# A nanobody against a Halobacteriales antibiotic biosynthesis monooxygenase

The nanobody covers a helical stretch of its target and the loop that follows, a surface where hydrophobic side chains lie beside a glutamate and a glutamine. The target is an antibiotic biosynthesis monooxygenase from Halobacteriales. All structures here are computed, so every effect on binding is a prediction rather than a measurement.

Target sequence: MIVLNASIPIDPDSHETAVEAATELAERSREEDGVIDYRVALDIEDDATLRVFEQYEDDAAVQSHMGSDHFEAFQGRIPEFVAGDVELHRFDVSEKSRMM

Starting nanobody: EVQLVESGGGLVQAGGSLRLFCAASGFTFSSYWNAWLRQAPGKRREWVAMISRSGGINYADSVKDRFTISRDNAKNTVSLQMNSLKPEDTAIYFCAASLLGFRILNLGADHWGQGTQVTVSS

Predicted starting complex, target first:
Amino acid sequence: MIVLNASIPIDPDSHETAVEAATELAERSREEDGVIDYRVALDIEDDATLRVFEQYEDDAAVQSHMGSDHFEAFQGRIPEFVAGDVELHRFDVSEKSRMM
Amino acid sequence: EVQLVESGGGLVQAGGSLRLFCAASGFTFSSYWNAWLRQAPGKRREWVAMISRSGGINYADSVKDRFTISRDNAKNTVSLQMNSLKPEDTAIYFCAASLLGFRILNLGADHWGQGTQVTVSS
């Protein structure tokens, strides 16, 4: 299982545009085979930062997502609202266990 | 061997035009996001224009409506038409290619050219 975490600093003047674009990305991404979950949130301590939480079954699902039309379209919209560096971290996960 | 070579830089008067070219060898431009970035003396590098693998185009606000990026798949080249040039456009212009577009937005790339100087005099 693979987990990706992204952070996207957003220009406050383009906040509505950022939320709309990220919402569409999440909805399209959850329809992909091998995407376990795909969620976008605003950071409650900094509502000018989008947080993206992504879970994939395997690397093939990650590669399929990275090549998807909706991910490419989202990357093309980031310039409309980005205010700094986008971060993306990958975690190779051996086990996911439900605690509650 | 992967290589990007820029050309077309030079000295031009304010209000003038230049066209930059970038030729790729060792890979196919249309398999990558392609971009132009620039760095003015004493300033951080900034992205200027980019074109996605599918042909989607984005411009930095400072050059929007003045600059045009295009890709010629038959020649494996990317060009930047720069119109209504201002002294603020003076910089070294770099051609770049990346598999992920957001890497260009972080001012990075998988492949870089050596840069071409553009100088706009007032």

Numbering runs sequentially along each chain and follows no antibody scheme. Each step mutates the working design, the best nanobody so far, and is compared with it.

## CDR2 and its neighbouring loops

Q: The binder's S54, in CDR2, hydrogen-bonds to target E72 through both side chain and backbone. Does S54K cost us anything in binding?

A: No cost; predicted binding holds. K54 keeps the backbone bond and forms a salt bridge with target D69, which may offset the lost hydroxyl bond. The working design keeps S54.

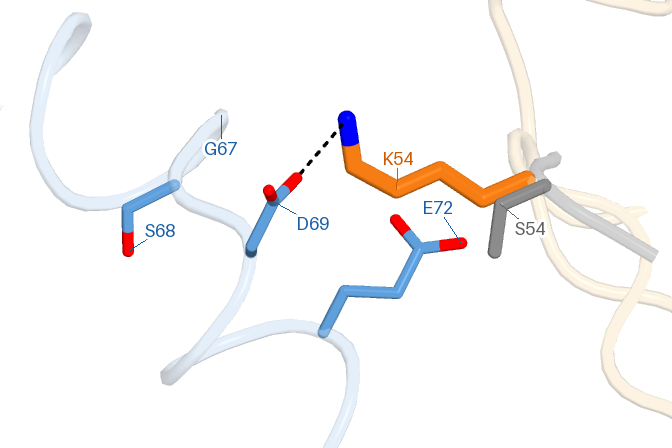
S54K beside target G67, S68, D69 and E72, with the old side chain gray, the new one orange and target residues blue. Dashes in these pictures mark polar contacts in a single prediction; only those that persist from model to model count as bonds in the text.

Q: The binder's W33 rests on target E72 and Q75, and its N58 bonds to the backbone of target G76. In CDR3, F102 meets target F71, Q75, I78 and V86, while N106 meets target D85 and V86. What do W33Y, N58F, F102Y and N106D together do to the interaction?

A: They loosen it greatly in the model and are dropped. No reliable bound arrangement emerges, and the loss cannot be assigned to any one mutation.

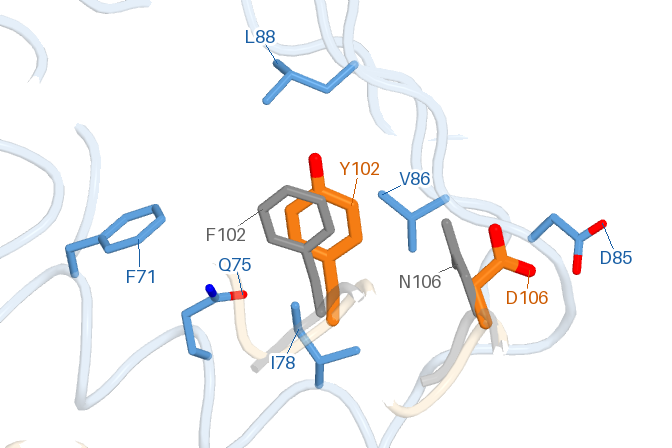
F102Y and N106D near target F71, Q75, I78, D85 and V86.

Q: The binder's M50 touches target P79, its L100 touches target M66 and F71, and its G101 and F102 backbones bond to target Q75. Is binding impaired by combining M50L, L100A, G101D and F102V?

A: Yes, predicted binding is severely impaired, and the complex is uncertain. Shrinking hydrophobic side chains while placing a charge between them may undermine CDR3, though these effects are not separated.

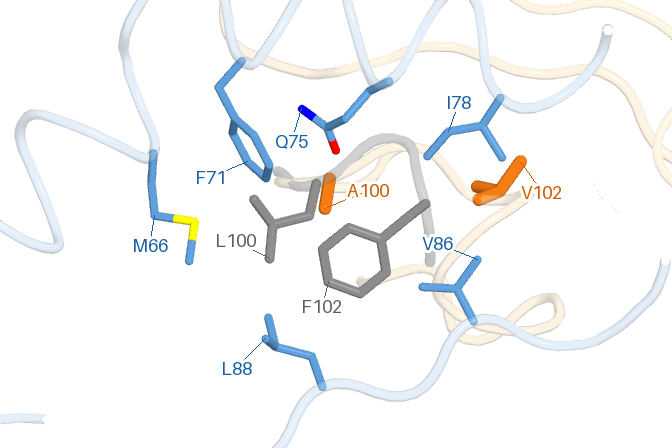
F102V and L100A laid onto the working design's pose, near target M66, F71, I78 and V86.

Q: R53, in CDR2, forms a salt bridge and a backbone hydrogen bond with target E72, and also bonds to the backbone of target M66. What happens to binding if we go with R53N?

A: Modelled binding gets much weaker, with no dependable placement of the nanobody. Short, neutral asparagine probably gives up arginine's reach and charge with nothing to compensate.

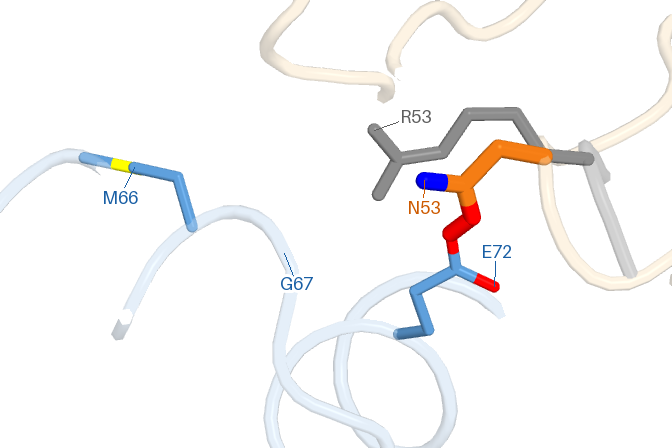
R53N beside target M66, G67 and E72.

Q: R53H puts an imidazole ring in place of the same arginine, facing target M66 and E72. Is this variant going to bind worse?

A: Yes, it is predicted to bind worse, though the drop is smaller than with asparagine. Its contacts are unresolved, but mostly uncharged histidine is unlikely to reproduce the salt bridge. The working design keeps R53.

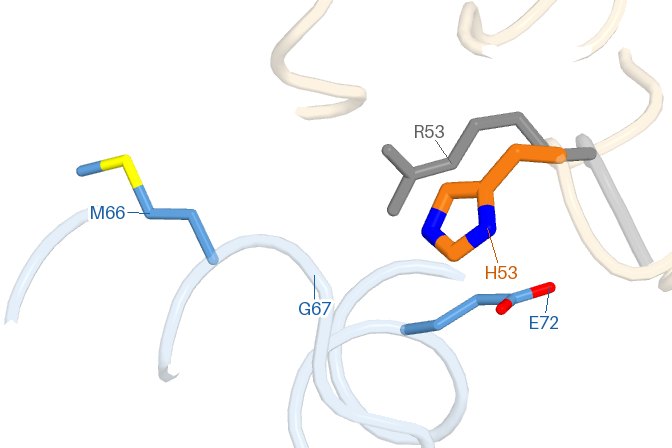
R53H beside target M66, G67 and E72.

## CDR3 and the surrounding contacts

Q: G101, in CDR3, meets target Q75 only through a backbone hydrogen bond. Any binding penalty from G101A?

A: None; it is a large predicted bonus, and A101 joins the working design. Alanine keeps the bond and also nestles against target Q75. Its methyl may fill a gap or steady the loop, apparently outweighing the loss of backbone bonds from binder R53 to target E72 and binder F102 to target Q75.

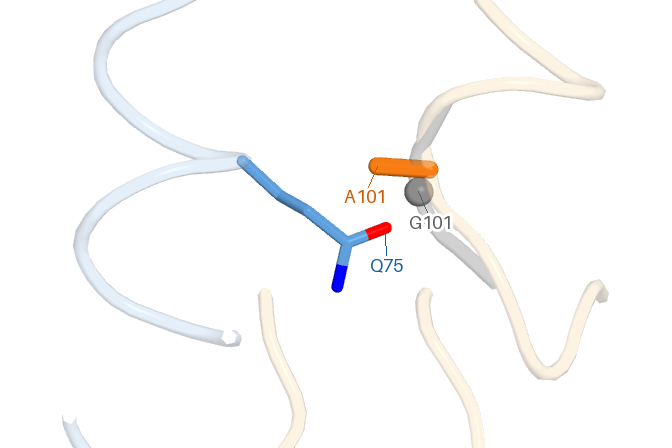
G101A beside target Q75.

Q: The binder's F102 now sits among target F71, F74, Q75, I78 and V86. Does F102R cost us anything in binding?

A: Yes, much of the predicted binding is lost, and the model settles on no clear complex. This largely nonpolar patch probably suits a phenyl ring far better than a charged group that needs water or polar partners.

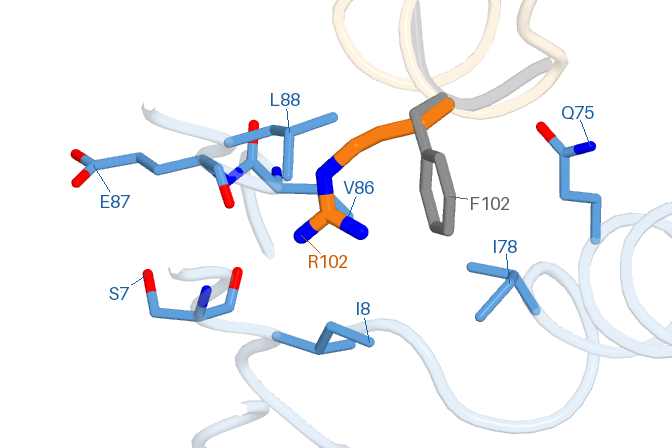
F102R laid onto the working design's pose, near target Q75, I78, V86 and L88.

Q: The binder's R53 pairs with target E72, its N58 meets target G76 and P79, its L100 touches target F71, and its N106 bonds to the backbone of target V86. What do R53Y, N58T, L100N and N106L do to the interaction?

A: They are predicted to loosen it sharply, leaving the new contacts unknown. A polar group replaces a hydrophobic contact at binder position 100, and the reverse happens at 106. Either might contribute, but neither is isolated here.

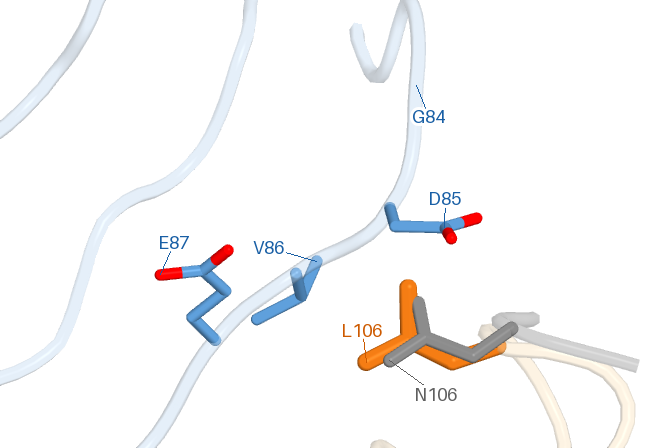
N106L laid onto the working design's pose, near target G84, D85, V86 and E87.

Q: Taken alone, R53Y replaces CDR2's salt bridge partner for target E72. Is binding impaired by it?

A: Yes, heavily impaired in the model. Y53 leans on target E72 and bonds to the backbone of target G67, which apparently does not repay the lost charge pairing. The working design is unchanged.

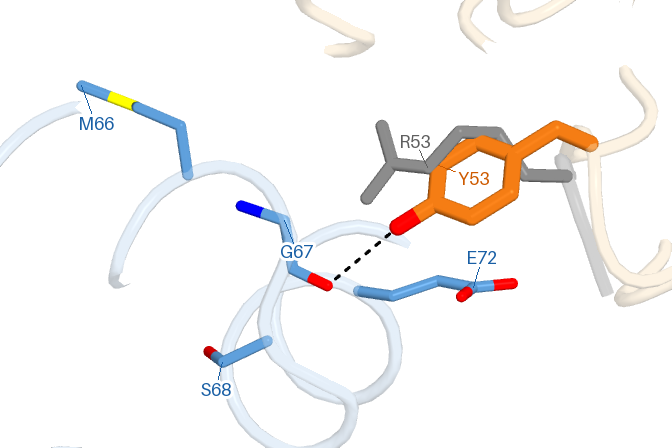
R53Y beside target M66, G67, S68 and E72.

Q: The binder's S52 and R53 both engage target E72, its F102 covers the patch around target I78, and its N106 lies along target D85 and V86. What happens if we go with S52R, R53T, F102Q and N106D?

A: Expected binding gets far weaker, and no trustworthy pose remains. The set may disturb the polar and hydrophobic parts of the interface at once, with each mutation's share unknown.

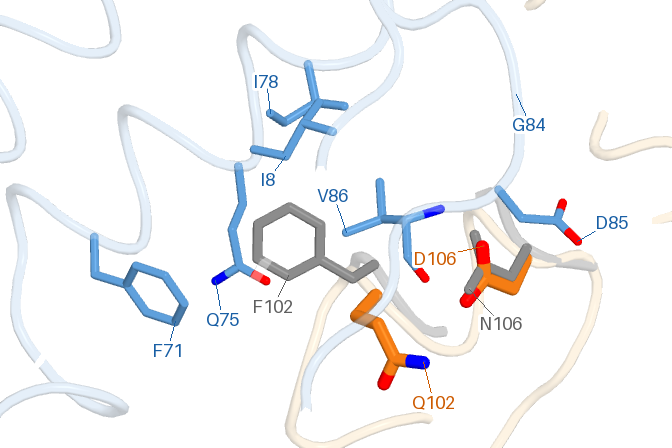
F102Q and N106D laid onto the working design's pose, near target F71, I78, D85 and V86.

Q: L105, in CDR3, lies against target I78 and P79. Is the L105G variant going to bind worse?

A: Yes, far worse by prediction, with no well-defined complex. Glycine removes the hydrophobic side chain entirely and may also make the loop too flexible.

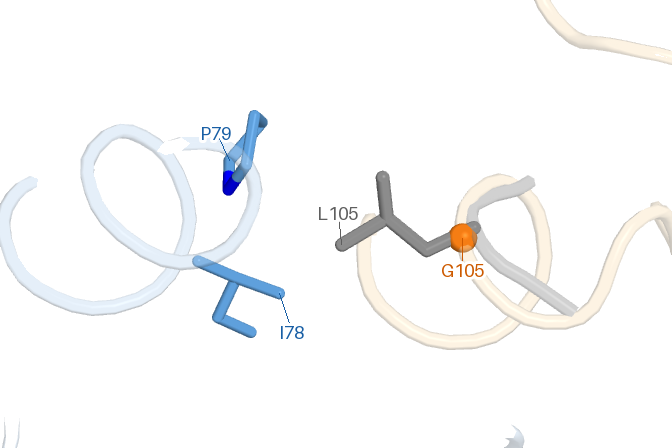
L105G beside target I78 and P79.

Q: N106, in CDR3, touches D85 and V86 in the target's loop and hydrogen-bonds to that valine's backbone. Any binding penalty from N106F?

A: Yes, a large computed penalty, and the nanobody's position becomes uncertain. A phenyl ring cannot replace the amide's hydrogen bond and may be too bulky beside this loop.

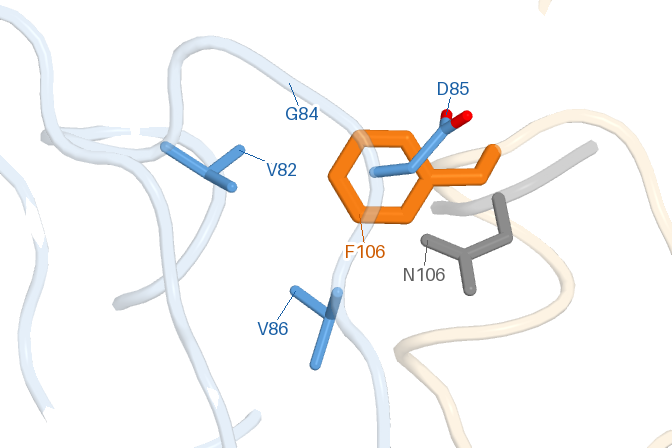
N106F beside target V82, G84, D85 and V86.

## CDR1

Q: The binder's W33 spreads over E72 and Q75 on the target's helical face. Does W33H cost us anything in binding?

A: Yes, a great deal of binding is predicted to be lost. The new contacts cannot be read reliably, but the smaller, more polar ring probably covers the helix less well than tryptophan does.

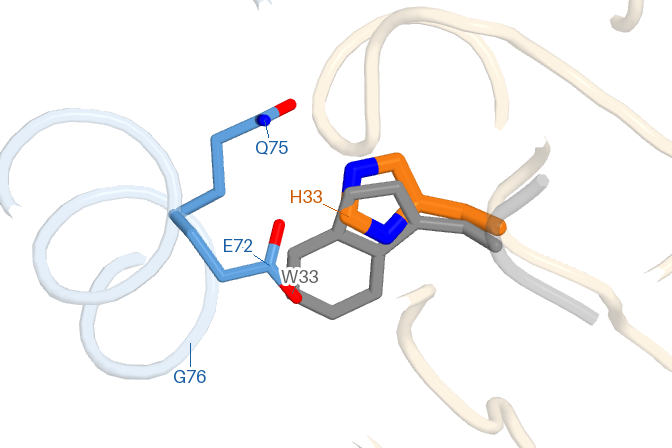
W33H beside target E72, Q75 and G76.

Q: The neighbouring binder residue, N34, has no lasting contact with the target. What does N34M do to the interaction?

A: It tightens the modelled interaction, and M34 enters the working design. Methionine makes no steady contact either, so the interface does not explain the gain. Better packing within the nanobody is one possibility.

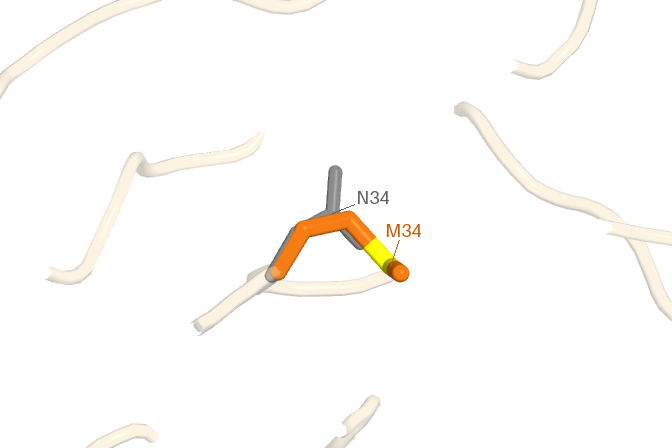
N34M, with no target residue close enough to be drawn.

## CDR3 and CDR2 across the helical face

Q: S98, near the start of CDR3, makes no consistent contact with the target. Is binding impaired by S98A?

A: No, predicted binding is preserved. A98 also stays off the target, and a contact gained between binder L100 and target M66 brings no clear benefit. The working design keeps S98 at this step.

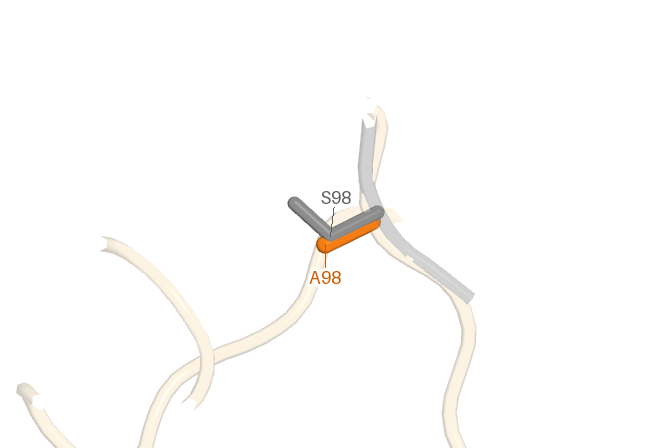
S98A, with no target residue close enough to be drawn.

Q: L100, in CDR3, rests against target F71. What happens to binding if we go with L100T?

A: Predicted binding gets weaker, so L100 stays. T100 loses target F71 and only grazes target Q75, suggesting that threonine is too short or too polar to engage the ring.

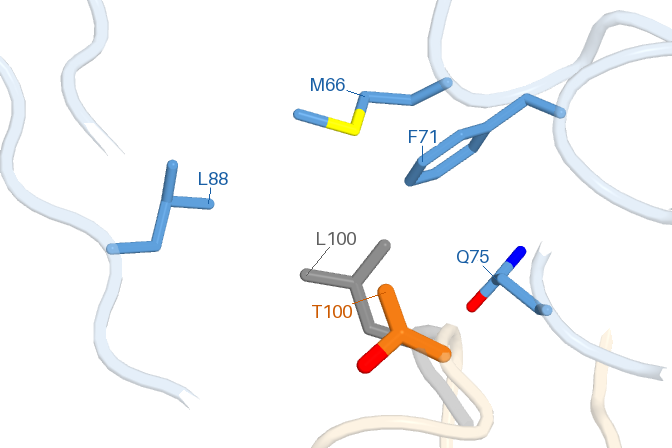
L100T near target M66, F71, Q75 and L88.

Q: The binder's R53 touches target G67 and pairs with target E72, while its N58 bonds to the backbone of target G76 and touches target P79. Its S98 has no steady partner, and its L105 meets target I78 and P79. Is a variant with R53P, N58V, S98A and L105V going to bind worse?

A: No, it is predicted to bind better, and all four mutations enter the working design. P53 only brushes target E72, V58 lies against target G76 and P79, V105 meets target I78 and V82, and A98 stays clear. The salt bridge is therefore dispensable in this combination. Proline may compensate by stiffening CDR2, or the valines may fit the nonpolar surface better, but no single mutation can take the credit.

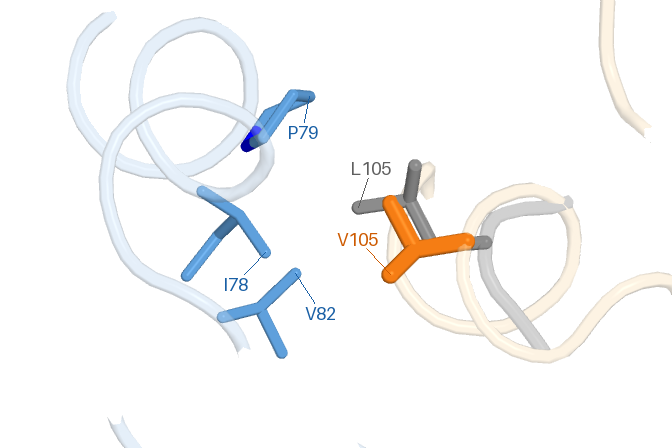
L105V beside target I78, P79 and V82.

Q: The binder's W33 covers target E72, Q75 and G76. Its P53 grazes that glutamate, its S54 hydrogen-bonds to it, and its N106 holds the backbone of target V86. Any binding penalty from W33N, P53H, S54H and N106Y together?

A: Yes, a large predicted penalty, with no convincing bound structure, so the set is dropped. The result echoes the losses with W33H and N106F, although it isolates no cause.

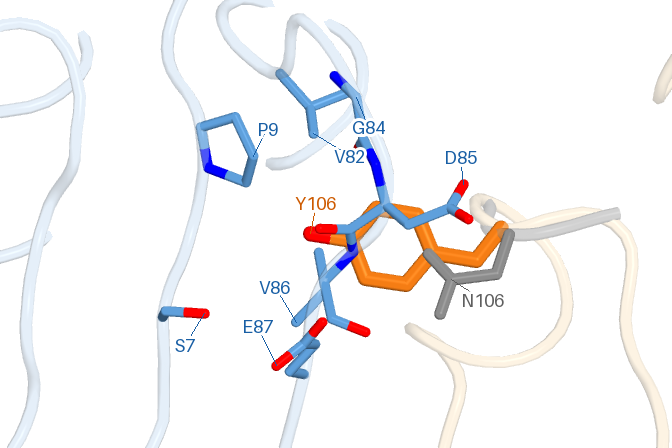
N106Y laid onto the working design's pose, near target V82, G84, D85 and V86.

## The whole interface

The best design overall carries N34M, R53P, N58V, S98A, G101A and L105V. It is predicted to bind far better than the start, with a confidently modelled interface.

Final nanobody: EVQLVESGGGLVQAGGSLRLFCAASGFTFSSYWMAWLRQAPGKRREWVAMISPSGGIVYADSVKDRFTISRDNAKNTVSLQMNSLKPEDTAIYFCAAALLAFRIVNLGADHWGQGTQVTVSS

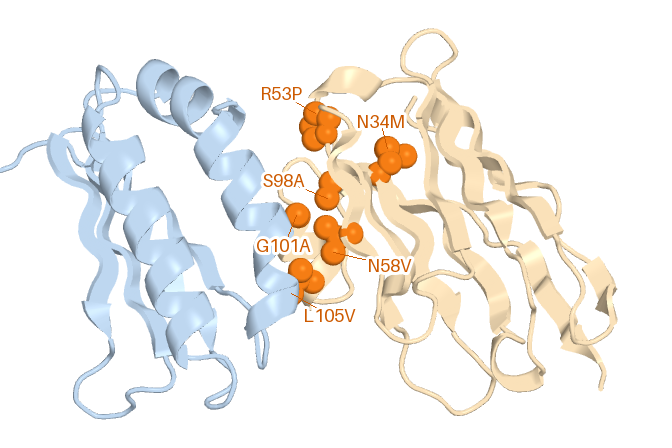
The final complex, with the target pale blue, the binder pale orange and side chains that differ from the start as orange spheres.

The predictions favor a hydrophobic CDR3. The binder's F102 supplies an aromatic ring for target F71, F74, I78 and V86, its L100 reaches target F71, and an aliphatic side chain at its position 105 covers target I78. Alanine at binder position 101, against target Q75, gives the clearest gain from a single mutation.

Around this core, the favored binder has the broad W33 ring over target E72 and Q75, and the N106 amide for the backbone of target V86. Its S52 and S54 hydroxyls bond to target E72, although lysine is tolerated at 54, and its nonpolar W47, M50 and V58 surround target P79. Methionine at binder position 34 appears to help indirectly. At binder position 53, arginine beats asparagine, histidine and tyrosine, while proline is supported only alongside its companion mutations.

The predictions disfavor giving the binder arginine at 102, a short polar residue at 100, glycine at 105, a bulky ring at 106 or a smaller side chain at 33.